How can a protein grip a mostly helical surface where acidic side chains lie among greasy ones? Burying the nonpolar groups is favorable, but covering a carboxylate strips away its water, a cost best repaid with a hydrogen bond or an opposite charge. That is the problem posed by this site on a putative XRE family transcriptional regulator from Pseudomonadota. The binder is a nanobody.

Target sequence: MGSIVCEAFGRNLRAIRKSKGFSQERLAHDAGIDRSYVGKIERGEVNITLEKIYVFAELLECSPKDLMPDLNQH

Starting nanobody: QVQLVESGGGLVQAGGSLRLSCAASGFTGPIIMSWWYRQAPGKEREWVAAILYRTGLTWYADSVKGRFTISRDNAKNTVYLQMNSLKPEDTAVYYCNVRERVSRTRIEHYWGQGTQVTVSA

Computed backbone of the complex, before any changes:
């Protein structure tokens, strides 16, 4: 079961991955993890390490901050 | 033609140090990350260390954390693995893996031929 931050991160990753033209399979291959794990991350089912976030940002040519959810509450 | 050449291996006593080098040539795009792996006889290849080139972020397998350091020299297109406090269980062939961005969505993965590290008791 993922937390609200894991779910929000997963949505950001999916959106950015799609906008950059990466399939789940290609992102997984290039990050050195399996495709099913990428799917779990995008569904918010896994709490990933900061290092993995930086790997995704490098591969997707974005800032790690673009992947991090803005949980600012008003 | 892309080539990776590992060097710096050899025979060393337990507690000693070695510095491995992985010299890369023939790339047309930027190298974006490098990883070190090792394989002992009769065992599966295991990941050891990684570095991201843009940020300099590094991280390590638990078995080597605190003893090994990965680094790079962009001017020489070379990645290094400094290995301190070596143990007999570090005995393996060490391989570098280099990842080149060839286009927005295409990253090519290259492997060296390996360098032997032997740590005697």
């Amino acid at each position: 079961m993922g937390s609200i931050v894991c779910e929000a991160f997963g949505r950001n990753l999916r959106a950015i991955r799609k906008s950059k033209g990466f399939s789940q399979e290609r992102l997984a291959h290039d990050a050195g993890i399996d495709r099913s794990y990428v799917g779990k991350i995008e569904r918010g089912e896994v709490n990933i390490t900061l290092e993995k976030i930086y790997v995704f940002a490098e591969l997707l040519e974005c800032s790690p901050k673009d992947l991090m959810p803005d949980l600012n509450q008003h | 033609q892309v080539q990776l050449v590992e060097s710096g291996g050899g025979l060393v006593q337990a507690g000693g140090s070695l510095r491995l080098s992985c010299a890369a040539s023939g790339f047309t795009g930027p190298i974006i990350m490098s990883w070190w792996y090792r394989q002992a006889p009769g065992k599966e290849r295991e990941w050891v260390a990684a570095i991201l080139y843009r940020t300099g972020l590094t991280w390590y397998a638990d078995s080597v954390k605190g003893r090994f350091t990965i680094s790079r020299d962009n001017a020489k297109n070379t990645v290094y693995l400094q290995m301190n406090s070596l143990k007999p269980e570090d005995t393996a062939v060490y391989y570098c893996n280099v990842r080149e961005r060839v286009s927005r969505t295409r990253i090519e993965h290259y492997w060296g031929q390996g360098t032997q590290v032997t740590v005697s008791a």

The structures, and every verdict on whether binding rises, falls or holds, come from computation rather than measurement. Numbering runs sequentially along each chain and follows no antibody scheme. Each mutant is compared with the reference, the best design so far, initially the starting nanobody. Substituted residues always belong to the nanobody, and the partners they touch belong to the target.

What happens with L to W at position 57, W to I at 59 and R to Y at 104? In CDR2, L57 rests on the target's E51 and Y54, and W59 on E51 and V55. In CDR3, R104 grazes K20, F22, L59 and E61. Predicted binding is greatly reduced, and no reliable pose emerges. Moving the bulky indole from position 59 to 57 may spoil the fit against the helix.

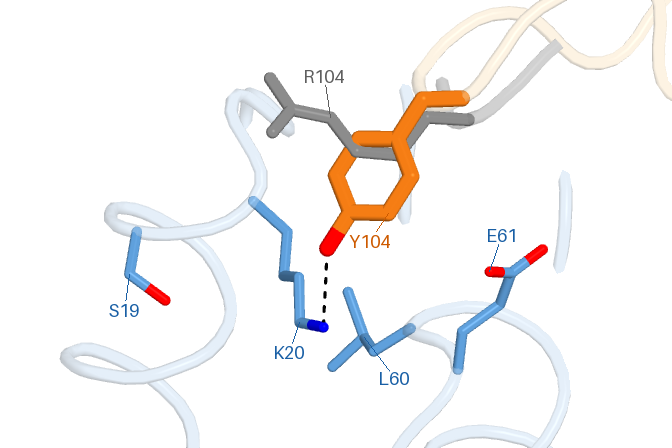
R to Y at position 104 near the target's K20 and E61, with the old side chain gray, the new one orange and target residues blue. The close-ups each come from a single predicted structure, whose polar contacts are dashed; only those that persist from model to model count as bonds in the text.

How does the nanobody respond to R to T at position 54, R to E at 99 and I to M at 107? R54 forms a salt bridge with the target's E58, R99 hydrogen bonds to the D30 backbone, and I107 lies against F22, D30 and L59. The mutant is predicted to weaken binding severely and cannot be placed with confidence. Removing two positive charges and adding a negative one probably suits this acidic surface poorly.

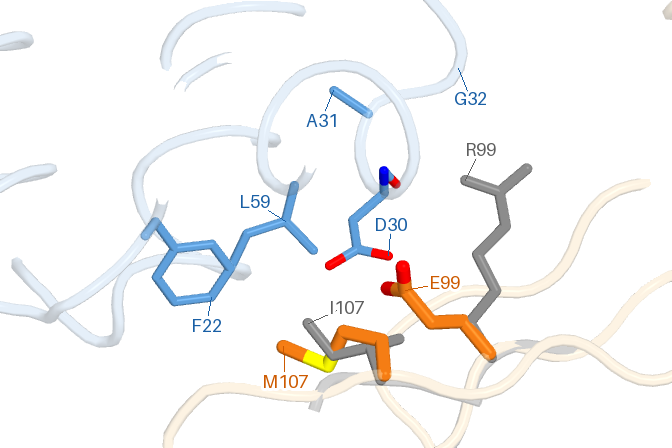
I to M at 107 and R to E at 99, overlaid on the reference pose near the target's F22, D30 and L59.

What about T to S at position 55, L to R at 57 and R to P at 104? T55 touches the target's Y54, L57 touches E51 and Y54, and R104 makes only glancing contact. Predicted binding is reduced, and the pose is uncertain. Serine and arginine may offer the tyrosine ring a poorer nonpolar partner.

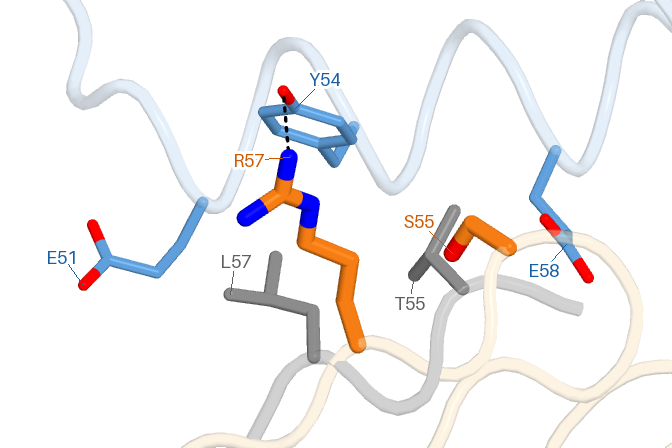
L to R at 57 and T to S at 55, beside the target's E51, Y54 and E58.

What follows from W to F at position 35, R to H at 101 and I to T at 107? W35 in CDR1 brushes the target's A31, and I107 meets F22, D30 and L59. R101 hydrogen bonds to the backbone of E58 and L59 and forms a salt bridge with E61. The set is predicted to diminish binding sharply, leaving no dependable pose. Histidine, shorter and mostly neutral, is unlikely to reproduce arginine's network.

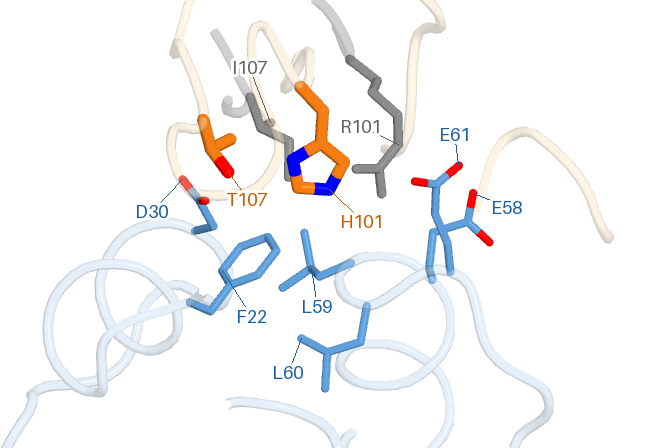
R to H at 101 and I to T at 107, overlaid on the reference pose near the target's D30, L59 and E61.

Suppose the substitutions are I to V at position 32, L to R at 52 and R to L at 99? I32 contacts the target's E58, L52 covers Y54 and V55, and R99 bonds to the D30 backbone. Predicted binding falls steeply, with no trustworthy placement. Plausibly the chemistry is mismatched twice, with a charge facing a nonpolar patch and a hydrocarbon facing a backbone carbonyl.

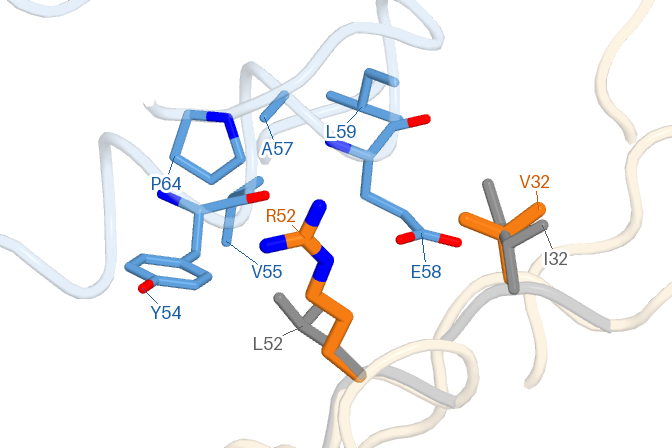
L to R at 52 and I to V at 32, overlaid on the reference pose near the target's Y54, V55 and E58.

Where do L to I at position 57, R to P at 104 and T to S at 105 lead? L57 sits on the target's E51 and Y54, R104 is peripheral, and T105 touches G21 and F22 and makes a backbone hydrogen bond to R26. The mutant is predicted to weaken binding. I57 keeps only Y54, S105 keeps only F22, and P104 remains marginal. I107 picks up a backbone bond to R26 but leaves L59. Thinner packing at both ends of the interface may explain the decline.

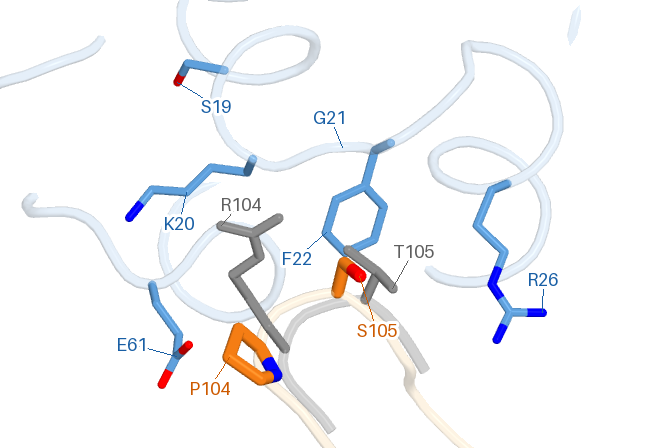
T to S at 105 and R to P at 104, near the target's G21, F22 and R26.

What comes of G to N at position 29, T to I at 55 and R to Y at 106? G29 has no lasting partner, T55 touches the target's Y54, and R106 skims R26. This mutant is predicted to boost binding and becomes the reference. N29 stays unengaged, I55 lies against Y54, and Y106 settles onto R26. The nanobody's W35 and R54 gain packing on A31 and E58, respectively, while M33 loses E58. Isoleucine offers the ring more hydrocarbon, and tyrosine removes a like charge beside R26. Either could help, but their contributions cannot be separated.

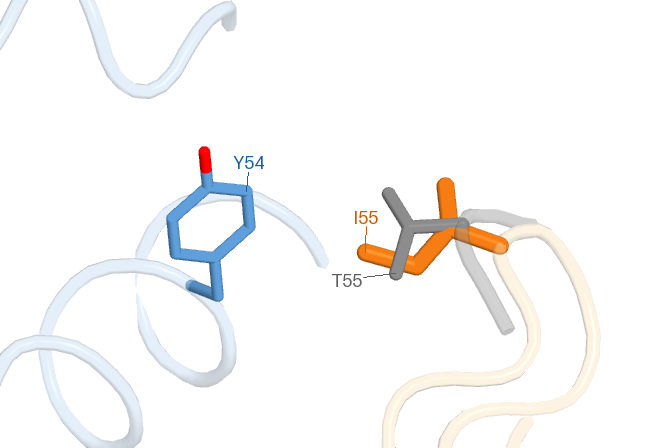
T to I at 55, next to the target's Y54.

How do I to V at position 32, Y to A at 53 and R to P at 104 fare? In the new reference, I32 only brushes the target's L59, Y53 has no steady partner, and R104 grazes F22, L59 and E61. Predicted binding is improved, and all three substitutions join the reference. V32 and P104 remain marginal and A53 unengaged, while the nanobody's R54 loses its extra packing on E58. These contacts do not explain the gain. Proline might stiffen CDR3, but it also appears in two mutants with reduced predicted binding, so it is no guarantee.

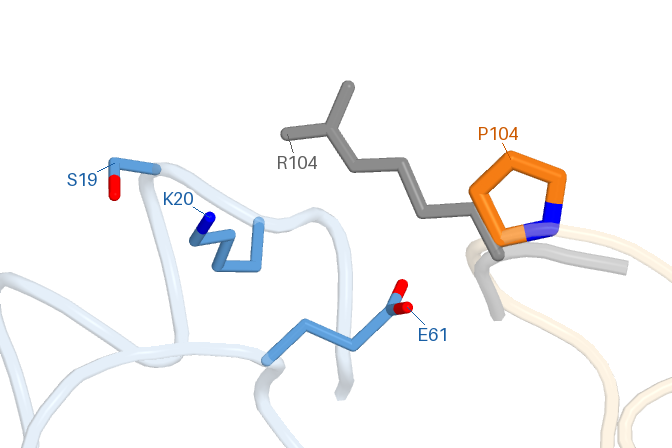
R to P at 104, near the target's S19, K20 and E61.

What is the effect of W to K at position 35, I to Y at 107 and H to S at 109? W35 now covers the target's A31 and G32. I107 rests on D30 and has a backbone hydrogen bond to R26, while H109 leans on H29 and hydrogen bonds to D30. Predicted binding drops heavily, and the pose is unresolved. Lysine lacks the indole's flat face, and serine may be too short to reach D30.

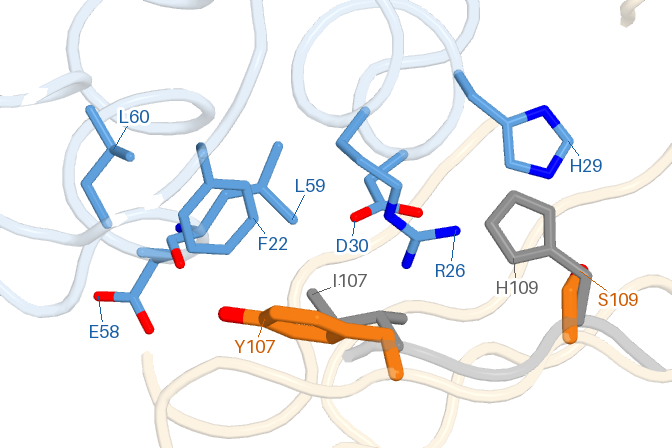
I to Y at 107 and H to S at 109, overlaid on the reference pose near the target's R26, H29 and D30.

What if CDR3 takes R to A at position 101, P to W at 104 and T to V at 105? R101 holds the target's E58, L59 and E61, P104 skims F22 and E61, and T105 now rests on G21. The combination is predicted to diminish binding greatly and yields no convincing pose. Alanine can supply neither arginine's side-chain hydrogen bonds nor its salt bridge, a likely part of the cost.

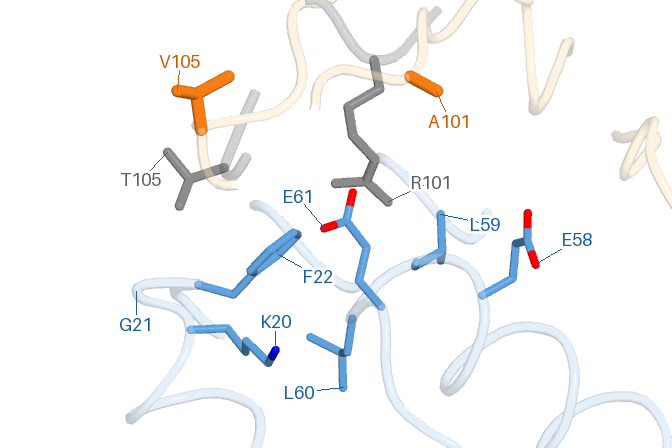
R to A at 101 and T to V at 105, near the target's G21, L59 and E61.

How does the interface take W to H at position 35, W to H at 59 and I to R at 107? The tryptophans cover the target's A31 and G32, and V55, respectively, while I107 adjoins R26 and D30. Predicted binding is much reduced, without a credible pose. Histidines offer less nonpolar surface, and the new arginine may be repelled by R26 despite the nearby aspartate.

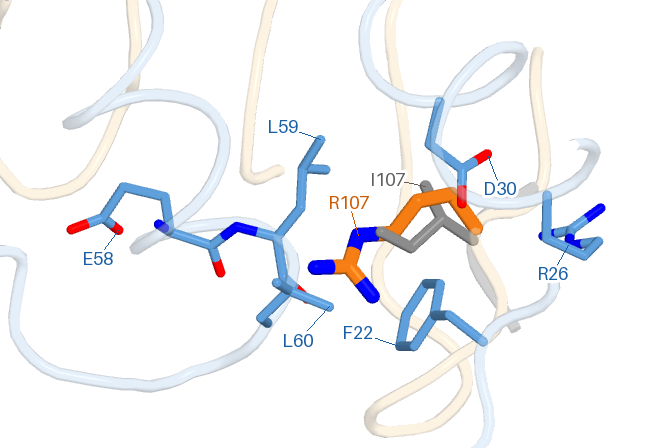
I to R at 107, overlaid on the reference pose near the target's F22, R26 and D30.

What results from L to N at position 52, T to Q at 105 and H to V at 109? L52 now contacts the target's V55 and E58, T105 meets G21, and H109 engages H29 and D30. The mutant is predicted to weaken binding drastically, and its placement is unclear. Asparagine is probably a poor partner for V55, and valine has no side-chain donor for D30.

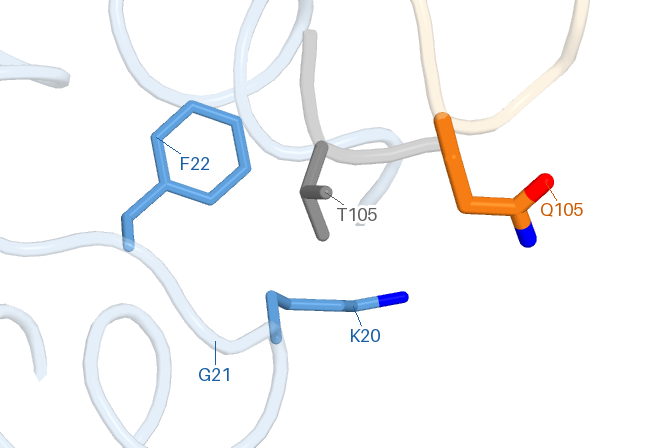
T to Q at 105, beside the target's K20, G21 and F22.

And V to F at position 32, R to K at 101 and T to R at 105? V32 grazes the target's L59, R101 bonds to E58, L59 and E61, and T105 touches G21. A large loss of binding is predicted, with no secure pose. Lysine keeps the charge but lacks arginine's fan of hydrogen bond donors, which may matter here. The two enlarged side chains could equally be crowding the interface.

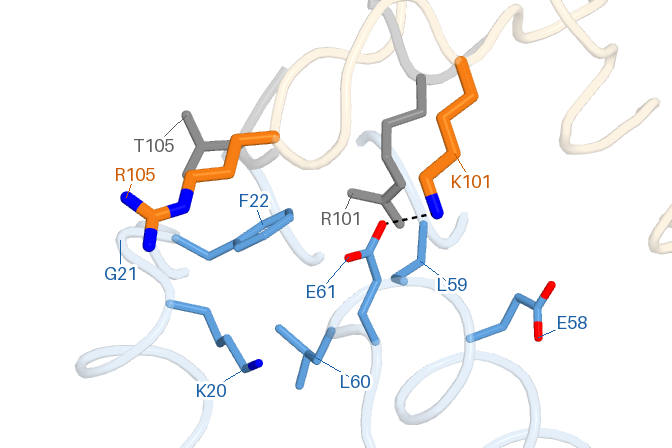
R to K at 101 and T to R at 105, near the target's G21, L59 and E61.

What do R to N at position 54, W to Y at 59 and T to Q at 105 do? R54 pairs with the target's E58, W59 covers V55, and T105 meets G21. Predicted binding is strongly reduced. N54 touches and hydrogen bonds to E58, Y59 contacts E51 and V55, Q105 shifts to F22, and the nanobody's M33 gains V55. Contacts remain plentiful, yet the salt bridge is gone, suggesting that a neutral hydrogen bond may not replace it.

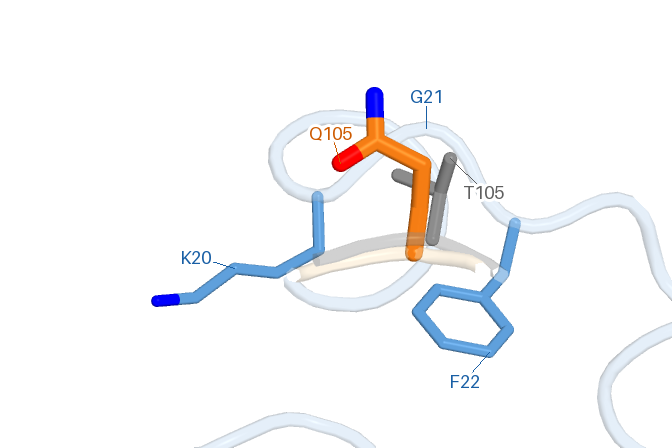
T to Q at 105, with the target's K20, G21 and F22.

What happens given V to A at position 32, R to N at 54 and H to Q at 109? V32 lightly touches the target's L59, R54 bridges to E58, and H109 contacts H29 and D30. These substitutions are predicted to diminish binding steeply, and no pose is well supported. Position 54 again loses its charge, and glutamine may not mimic histidine's ring against H29.

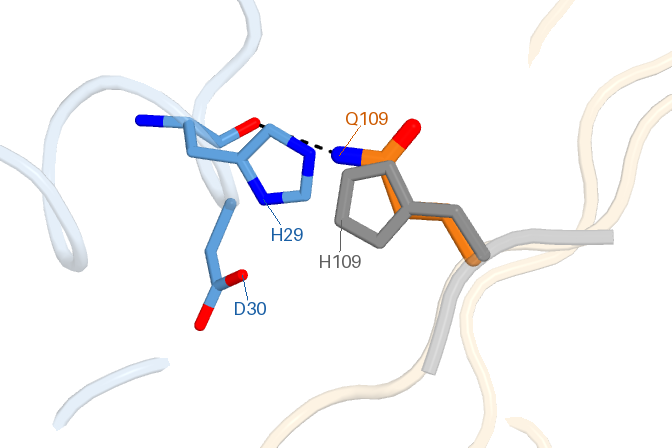
H to Q at 109, beside the target's H29 and D30.

How about L to F at position 57, R to Q at 99 and I to V at 107? L57 lies on the target's E51 and Y54, R99 bonds to the D30 backbone, and I107 adjoins R26 and D30. Predicted binding is far weaker, and the pose is doubtful. The changes look mild, but glutamine gives up reach and charge, and both nonpolar replacements alter shapes that may fit closely.

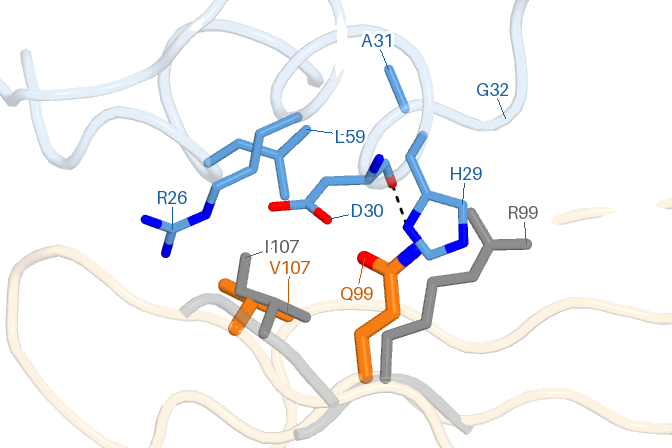
R to Q at 99 and I to V at 107, near the target's R26, D30 and A31.

What is the outcome of M to F at position 33, W to V at 35 and I to N at 107? M33 rests on the target's L59, W35 on A31 and G32, and I107 on D30, beside R26. The mutant is predicted to weaken binding greatly and has no reliable orientation. Valine probably leaves a gap over the small A31 and G32, while a rigid ring may fit L59 less well than methionine does.

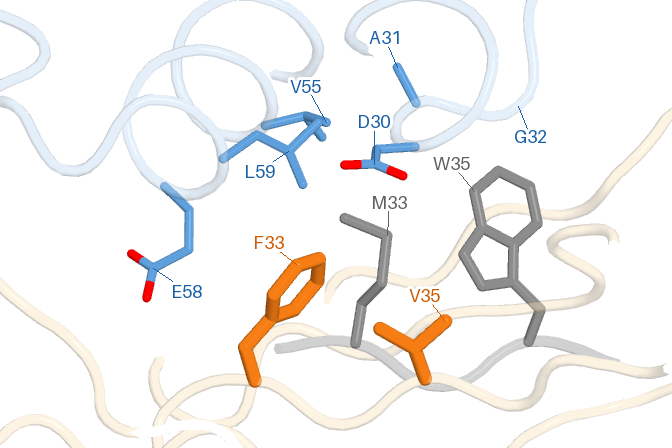
M to F at 33 and W to V at 35, near the target's A31, G32 and L59.

What about M to W at position 33, Y to W at 106 and I to H at 107? M33 touches the target's L59, Y106 lies on R26, and I107 engages R26 and D30. Predicted binding is sharply reduced, with no clear pose. The new rings may be too bulky. Every mutant altering I107 fares badly, although none alters it alone.

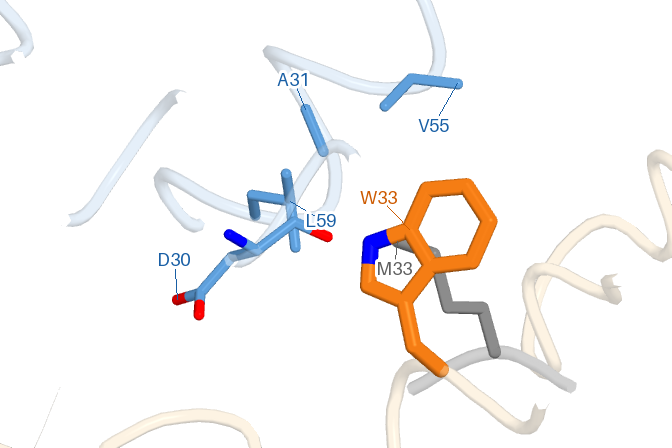
M to W at 33, near the target's A31, V55 and L59.

How does CDR2 respond to L to M at position 52, R to S at 54 and I to V at 55? L52 contacts the target's V55 and E58, R54 pairs with E58, and I55 now only brushes Y54 and E58. The set is predicted to diminish binding severely, and the pose remains unsettled. With two conservative substitutions, the lost salt bridge is the leading suspect, consistent with the other mutants at position 54.

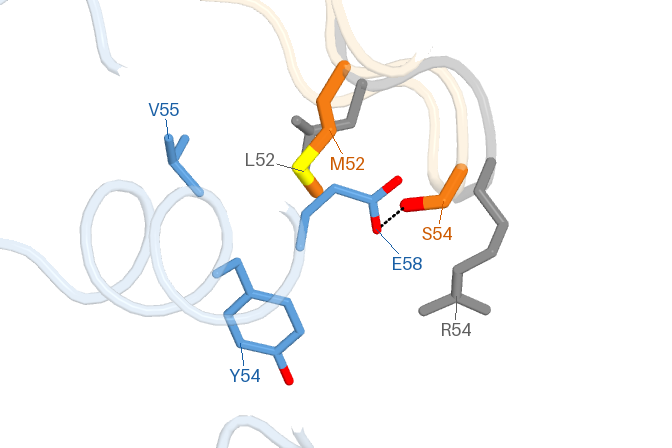
L to M at 52 and R to S at 54, near the target's Y54, V55 and E58.

The best design overall carries G to N at position 29, I to V at 32, Y to A at 53, T to I at 55, R to P at 104 and R to Y at 106. Its predicted binding is much improved over the start, and its modelled interface is moderately confident.

Final nanobody: QVQLVESGGGLVQAGGSLRLSCAASGFTNPIVMSWWYRQAPGKEREWVAAILARIGLTWYADSVKGRFTISRDNAKNTVYLQMNSLKPEDTAVYYCNVRERVSPTYIEHYWGQGTQVTVSA

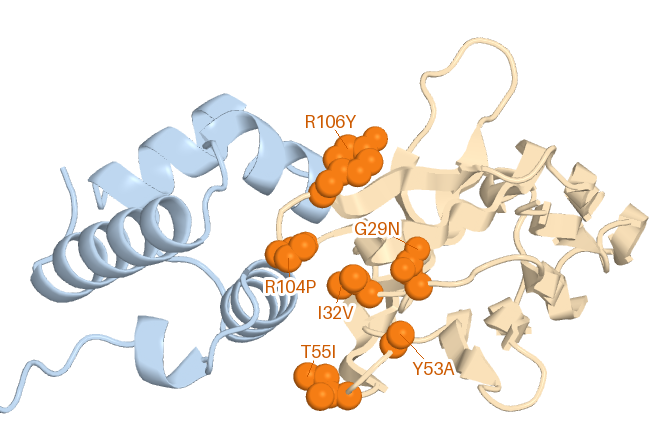
The final complex, with the target pale blue, the nanobody pale orange and side chains that differ from the start as orange spheres.

Because substitutions always come in groups, preferences at single positions are inferences. The predictions favor arginine at nanobody positions 54, 99 and 101, serving the target's E58, the D30 backbone, and E61 with its neighboring backbone, respectively. They also favor histidine at 109 for H29 and D30. Around these polar anchors, they favor well-fitted nonpolar side chains: M33 on the target's L59, W35 over A31 and G32, L52 and W59 on V55, L57 on E51 and Y54, and I107 on D30, with a compact T105 against G21.

The predicted gains come from the margins, in mutants that include an aromatic residue facing R26, isoleucine near the target's Y54 and proline at 104. The predictions argue against neutralizing or shortening the anchoring arginines, placing charges against nonpolar patches, shrinking the tryptophans or reshaping I107.